Substitutions in a minibinder against a Pedobacter lipocalin-like protein

An aspartate on a helix of the target, a lipocalin-like protein from Pedobacter, places a negative charge beside a largely nonpolar pocket. Strands and loops form most of the surrounding site. The starting design, a 69-residue minibinder, meets this surface with its first helix, the loop that follows, and its third helix.

Target sequence: MSYKLYMILLGFSLLFACKQSLRTEEIEGKWLYQKVEFLRQNPIIITEGEELKADEPYVVFEKSGKAKIVSSGKILSEGTFVLDGDIIRYEEVLPDGQKRAIPFLVKELNAQKLVFETMDQDTKRITAKKIKF

Starting binder sequence: QSLEEIIEILEEMLFILEYRLFMEPPPDAAAAAVAGLTPRELRALYRALKRILRAYRARRRREQGAAAQ

Folding the sequences together gives this model.
Amino acid sequence: MSYKLYMILLGFSLLFACKQSLRTEEIEGKWLYQKVEFLRQNPIIITEGEELKADEPYVVFEKSGKAKIVSSGKILSEGTFVLDGDIIRYEEVLPDGQKRAIPFLVKELNAQKLVFETMDQDTKRITAKKIKF
Amino acid sequence: QSLEEIIEILEEMLFILEYRLFMEPPPDAAAAAVAGLTPRELRALYRALKRILRAYRARRRREQGAAAQ
Repeated sequence: MSYKLYMILLGFSLLFACKQSLRTEEIEGKWLYQKVEFLRQNPIIITEGEELKADEPYVVFEKSGKAKIVSSGKILSEGTFVLDGDIIRYEEVLPDGQKRAIPFLVKELNAQKLVFETMDQDTKRITAKKIKF
Repeated sequence: QSLEEIIEILEEMLFILEYRLFMEPPPDAAAAAVAGLTPRELRALYRALKRILRAYRARRRREQGAAAQ
């Protein structure tokens, strides 16, 4: 009787460990924005297609833990990141050396697609596709 | 104000708007100035500034071409 409870608790613990260890490998890469939705607007304001392609915004997450956000061929922001459950905890390093913590909520992640939401006043949902470096 | 100075100002304004469009506004006073815009106003301003910058860059090219002759 006691070994069944032990095996259930052990199995539960292993499921938690496996779930947490897999996300970093999935998020690594260059992610080209395909759609930006301003969710607090009614109706929702959407930027996509040729208008978005003109700016070519993308985010890069490196294996090293470095990250950057680029638009119109210019670095908007660079810094480091860690994963905290479904949140990307991005630490922006400003040009003067000051740092700013910016959370992004991951809504969907697979080998080709990343959907995340900014946790700012606009609450923007960004849909991105993985592209090669 | 020189043509180059106007272009630099427009480029700086556009950079601040792209910051809010694609991530989160920067923490400085310029970000505070744009924080009151609705997303519709933000997009309209961004489009207008891009059009104006293109016109000024075209003018700079013409003036540089004329000076070279």

All structures and outcomes here are computed rather than measured, and each change in binding reflects how a predictive model rates that variant's interface. Each mutant of the binder is made from and compared with the reference, the best design up to that point.

The first mutant, Y19G with R20L and E24G, comes out behind the starting design in the prediction. Binder Tyr19 packs against target Leu76 and Glu92 and hydrogen-bonds to the latter, whereas glycine only grazes Leu76. Two salt bridges also disappear, from binder Arg20 to target Asp122 and from binder Glu24 to target Arg100. Stripping away charge pairs and packing together may explain the decline, but no single substitution is isolated.

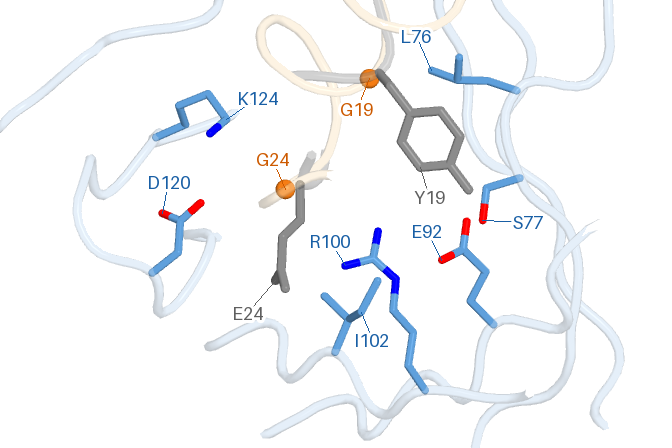
Y19G and E24G are shown near target Leu76, Glu92 and Arg100, with old side chains in gray, new ones in orange and target residues in blue. Each close-up shows one of several predicted models, with close polar atoms joined by dashes; a bond that most other predictions lack is treated as absent in the text.

P26A, P39R and R43V together also fall behind. Binder Arg39 keeps the proline's contacts with target Phe38 and Gln41 and pairs with Asp122, but brings its positive charge close to target Lys124. Binder Val43 rests on target Ile45, giving up the arginine's hydrogen bond to the Ile46 backbone, while position 26 remains peripheral. Charge repulsion could contribute, as could the loss of contact between binder Phe22 and target Tyr33.

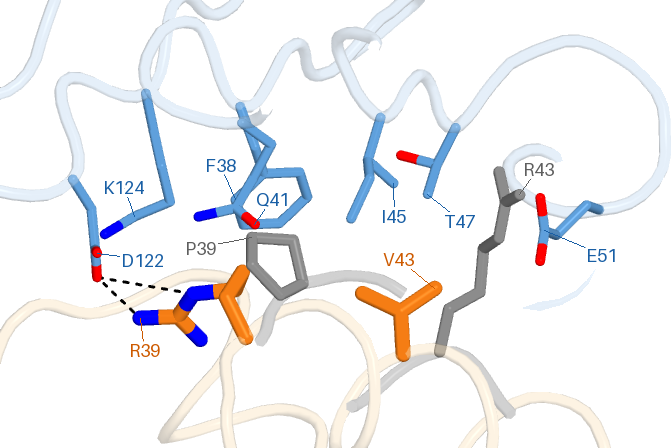
P39R and R43V are shown with target Phe38, Gln41, Ile45, Asp122 and Lys124.

With F15S, E24D and Y46F, the prediction is about level with the reference. Binder Ser15 loses most of the phenylalanine's contact with target Leu76. Binder Asp24 trades the salt bridge to target Arg100 for a backbone hydrogen bond and lies near the like-charged target Asp120. Binder Phe46 still leans on target Asp55 but has no hydroxyl to bond with it. The lost interactions seem dispensable, or are offset by new packing along the binder's loop.

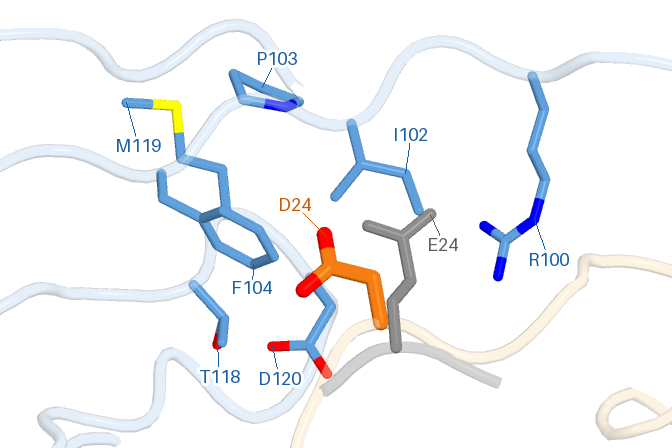
E24D is shown beside target Arg100, Ile102 and Asp120.

P26S alone puts the binder behind in the prediction. Binder Pro26 only brushes target Arg100, and serine is similarly marginal. Elsewhere, backbone hydrogen bonds are lost from binder Arg20 to target Lys124 and from binder Phe22 to target Tyr33, which suggests an indirect effect on how the neighboring helix sits.

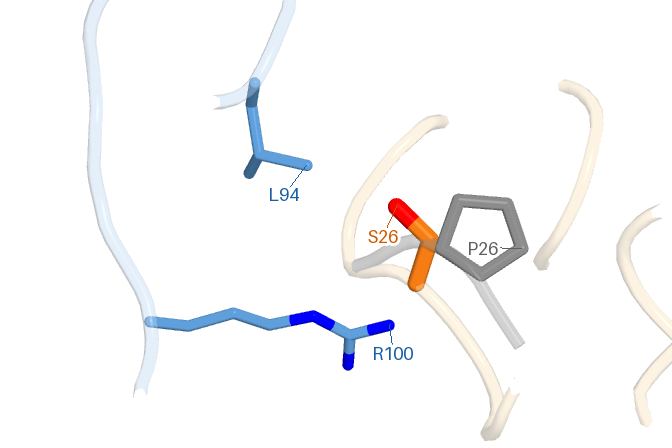
P26S is shown with target Leu94 and Arg100.

The pair R20Q and P26G comes out roughly even. Binder Gln20 gives up the arginine's salt bridge to target Asp122 and its backbone bond to Lys124, while the third helix gains contacts with target Ile45 and Thr47. Binder Gly26, like proline, hardly meets the target. Because flexible glycine is tolerated here, lost proline rigidity alone is an unconvincing explanation for the serine result.

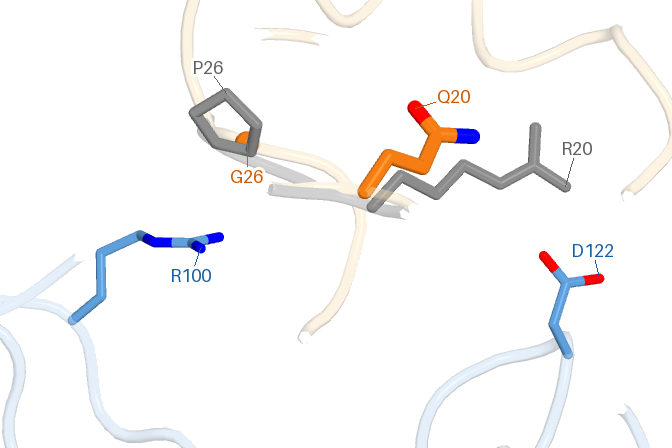
R20Q and P26G appear alongside target Asp122 and Arg100.

A mutant carrying E11N, E18D and R43H lands far behind in the prediction. In the reference, binder Glu18 hydrogen-bonds to target Ser71 and Ser72, binder Arg43 bonds to the target Ile46 backbone, and binder Glu11 lies at the fringe. The mutant cannot be placed reliably on the target, so its contacts are unknown. The shorter side chains may fail to reach their partners.

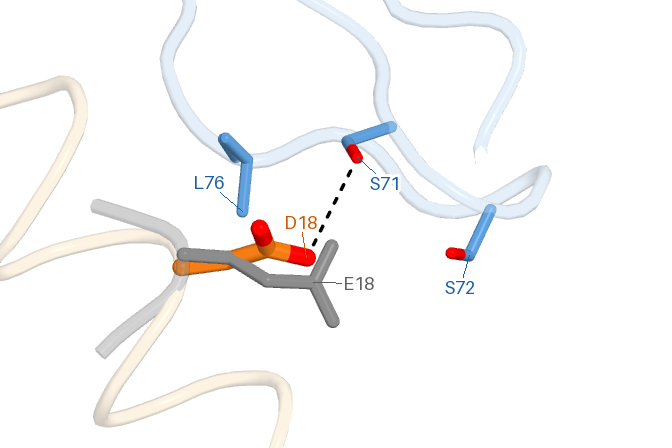
E18D is shown with target Ser71, Ser72 and Leu76.

Y19S on its own comes out ahead in the prediction and becomes the reference. Serine gives up the tyrosine's packing on target Leu76 and Glu92 and its hydrogen bond to Glu92. Meanwhile binder Arg20, Met23 and Pro25 gain packing against target Asp122, Leu76 and Asp120, respectively. A bulky ring can make contacts of its own while keeping its neighbors from settling, which may be the case here. Glycine also removed the ring, but its effect cannot be separated from the two substitutions that accompanied it.

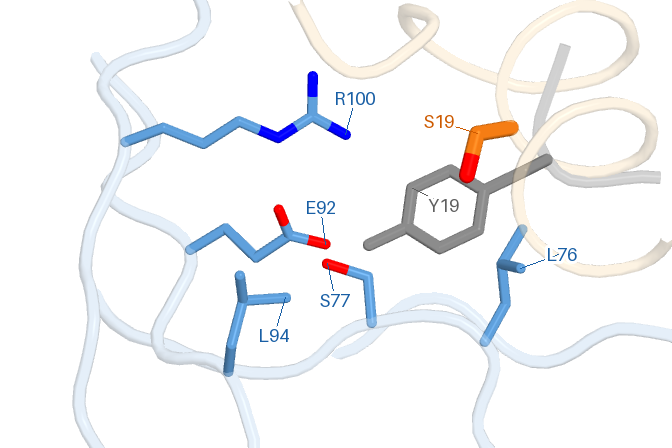
Y19S is shown near target Leu76, Glu92 and Arg100.

Combining M23Q with R43Y leaves the binder far behind this new reference. Binder Gln23 stays against target Ile69 and Ser77 and adds a hydrogen bond to Ser77, but loses the methionine's contact with Leu76. Binder Arg43, which in this reference forms salt bridges with target Glu51 and Asp55, becomes a neutral ring lying on target Phe38, Thr47 and Glu51. Both a polar amide in nonpolar surroundings and the lost charge pairs are plausible costs.

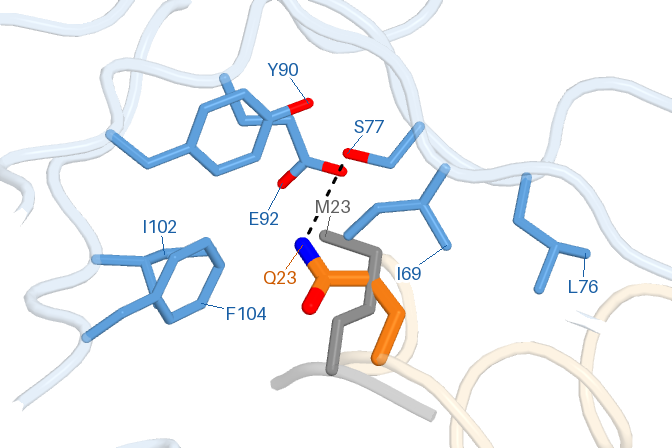
M23Q is shown among target Ile69, Leu76, Ser77 and Phe104.

M23F with E24W makes little difference to the prediction. Binder Phe23 reaches further, to target Tyr90, Glu92, Ile102 and Phe104, but lacks the methionine's backbone bond to Lys124. Binder Trp24 spreads onto target Pro103, Thr118 and Met119 while losing the backbone bond to Arg100. This region appears to have room for large nonpolar groups, although the extra packing brings no net gain.

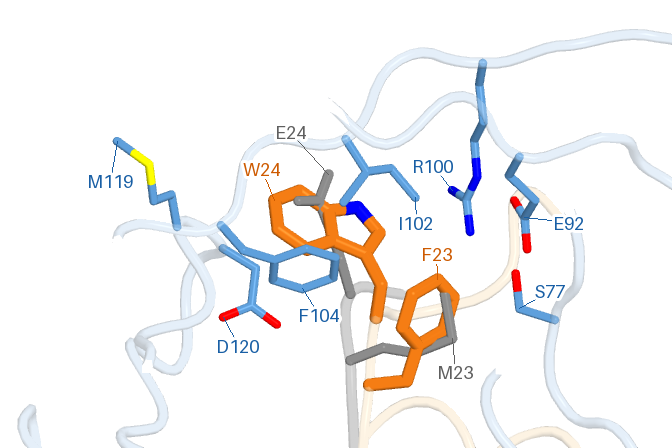
M23F and E24W are shown with target Glu92, Ile102, Phe104 and Met119.

The prediction places S19F with E24D and R40T behind the reference. Binder Phe19 restores ring packing on target Leu76 and Glu92, binder Asp24 again approaches target Asp120, and position 40 stays at the edge of the site. Since E24D was tolerated in an earlier combination, the return of bulk at position 19 is the likelier cause, though it is not tested alone.

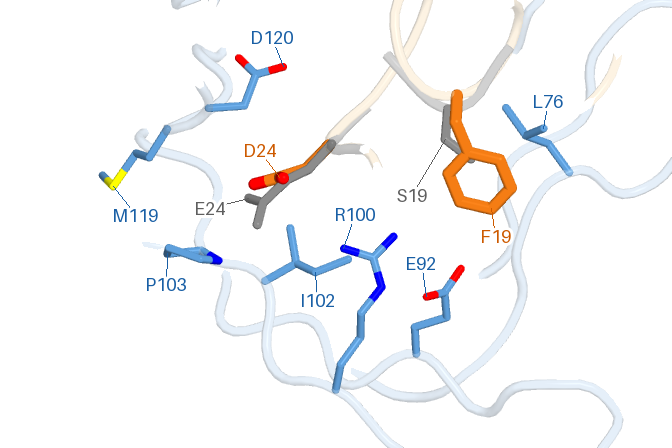
S19F and E24D appear with target Leu76, Glu92, Arg100 and Asp120.

F22I, P27R and K50I together come out far behind. In the reference, binder Phe22 fills the pocket formed by target Tyr33, Leu52, Asp55, Pro57 and Ser71, binder Lys50 pairs with target Asp55, and binder Pro27 skims target Arg100. No dependable arrangement emerges for the mutant. Losing the ring, losing the salt bridge and adding a positive charge near target Arg100 are all possible reasons.

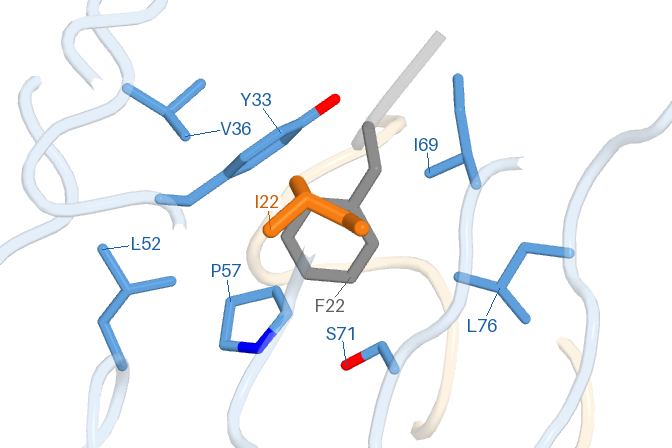
F22I is shown among target Tyr33, Leu52, Pro57 and Ser71.

F22Y with R43Q moves ahead in the prediction, and both substitutions are carried forward. Binder Tyr22 keeps the phenylalanine's pocket contacts, adds target Val36 and Leu76, and hydrogen-bonds to target Asp55. A ring tipped with a hydroxyl plausibly suits a nonpolar pocket with an acidic rim. Binder Gln43 exchanges the arginine's salt bridges for a hydrogen bond to target Thr47. A charge at position 43 therefore seems unnecessary here, which points tentatively to Gln23 or the bulk of Tyr43 in the earlier M23Q and R43Y mutant.

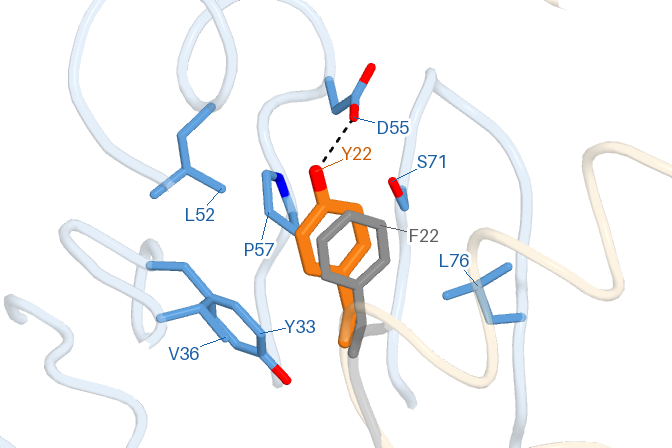
F22Y is shown with target Tyr33, Val36, Asp55 and Leu76.

The mutant with L21M, E24P and G36R comes out ahead in turn and replaces the reference. Binder Pro24 swaps the glutamate's salt bridge to target Arg100 for a backbone hydrogen bond, and extends its packing from target Ile102 and Asp120 to Phe104 and Thr118. Binder Met21 touches target Phe38 more lightly than leucine does, and position 36 has no steady target contact before or after. The contacts suggest a role for proline, which may also stiffen the loop, but the gain belongs to the three substitutions jointly.

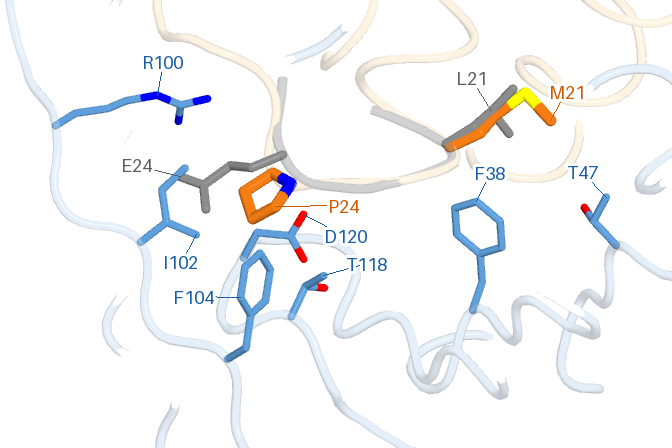
E24P and L21M are shown with target Phe38, Arg100, Ile102, Phe104 and Thr118.

With F15V and Y22V, the binder drops far behind in the prediction. Binder Val22 retains only target Tyr33 and Pro57 from the tyrosine's pocket and cannot hydrogen-bond to Asp55. Binder Val15 keeps target Lys74 but loses Ile75 and Leu76. As serine was tolerated at position 15 in an earlier combination, the underfilled pocket is the more probable cause.

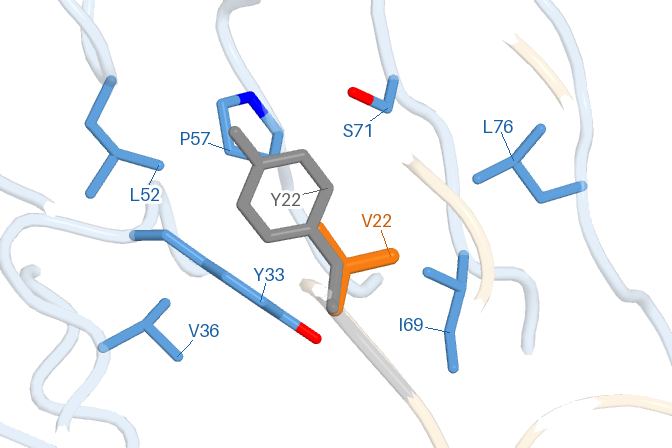
Y22V is shown among target Tyr33, Val36, Leu52 and Pro57.

Q43M alone finishes about level with the reference. Binder Gln43, here hydrogen-bonded to the target Ile46 backbone, gives way to a methionine in glancing contact with target Phe38, Ile45, Thr47 and Glu51. That hydrogen bond apparently adds little to predicted binding.

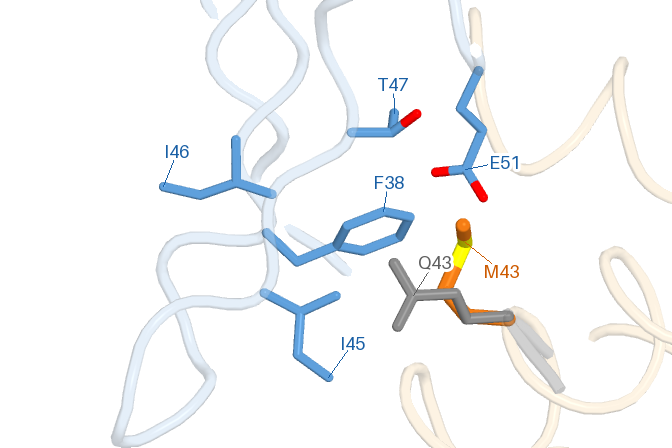
Q43M is shown near target Phe38, Ile45, Ile46, Thr47 and Glu51.

R40N likewise leaves the prediction essentially unchanged. Binder Asn40 settles against target Ile45, which the arginine only grazes, but this peripheral contact seems to matter little.

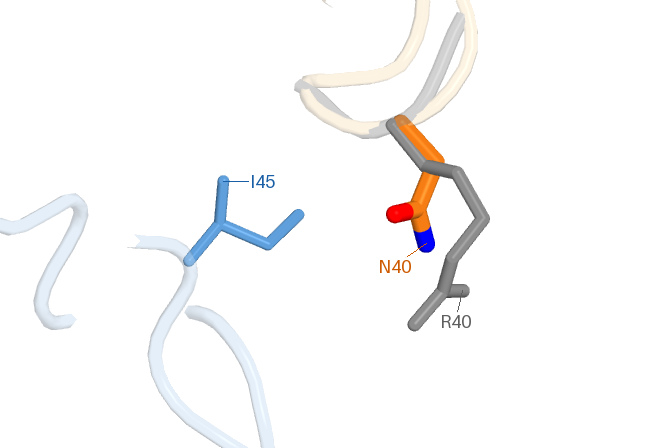
R40N is shown beside target Ile45.

M23L with P24E comes out about even, and the reference stands. Binder Leu23 keeps target Ile69 and the backbone bond to Lys124, while shifting from target Leu76 and Ser77 toward Ile102 and Phe104. Binder Glu24 loses the proline's backbone bond to target Arg100 and its packing on Phe104 and Thr118. Either leucine compensates, or proline matters less than its contacts suggest.

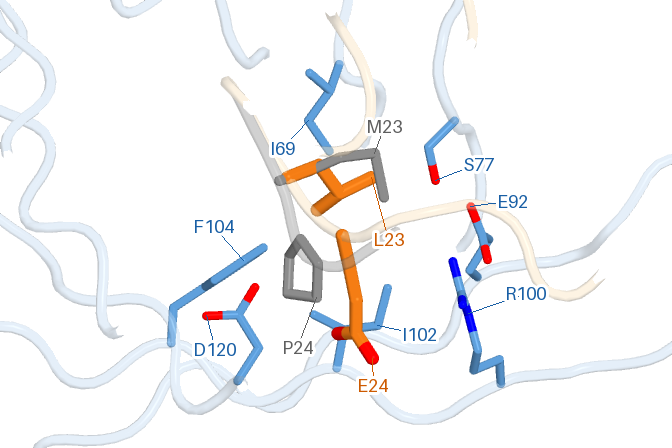
M23L and P24E are shown with target Ile69, Arg100, Ile102 and Phe104.

The best design overall carries Y19S, L21M, F22Y, E24P, G36R and R43Q. It comes out far ahead of the starting design in the prediction, with a confidently modelled interface.

Final binder sequence: QSLEEIIEILEEMLFILESRMYMPPPPDAAAAAVARLTPRELQALYRALKRILRAYRARRRREQGAAAQ

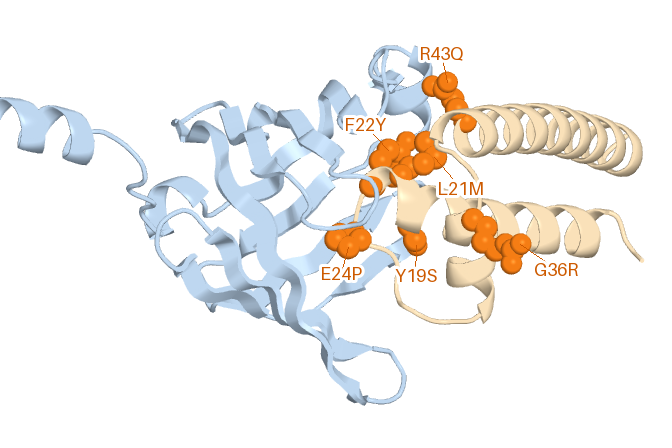
The final complex is shown with the target in pale blue, the binder in pale orange and the side chains that differ from the start as orange spheres.

Against this target, the predictions favor an aromatic anchor at binder position 22, with tyrosine both filling the pocket around target Tyr33 and bonding to target Asp55. They favor a small residue at position 19, where serine is the only substitution to bring a gain by itself. In the binder's loop, position 23 accepts nonpolar methionine, leucine or phenylalanine, and position 24 accepts proline among several alternatives, with backbone hydrogen bonds tying the loop to target Arg100 and Lys124. Around this core, the best design keeps binder Phe15 on target Leu76, binder Glu18 bonded to target Ser71 and Ser72, and binder Tyr46, Arg47 and Lys50 facing the acidic target pair Glu51 and Asp55. Binder position 40 tolerates asparagine, and position 43 glutamine or methionine. The predictions argue against a large ring at 19 and serine at 26 and, on the weaker evidence of combined substitutions, against valine or isoleucine at 22, glutamine at 23, a shortened acid at 18 and removal of the lysine at 50.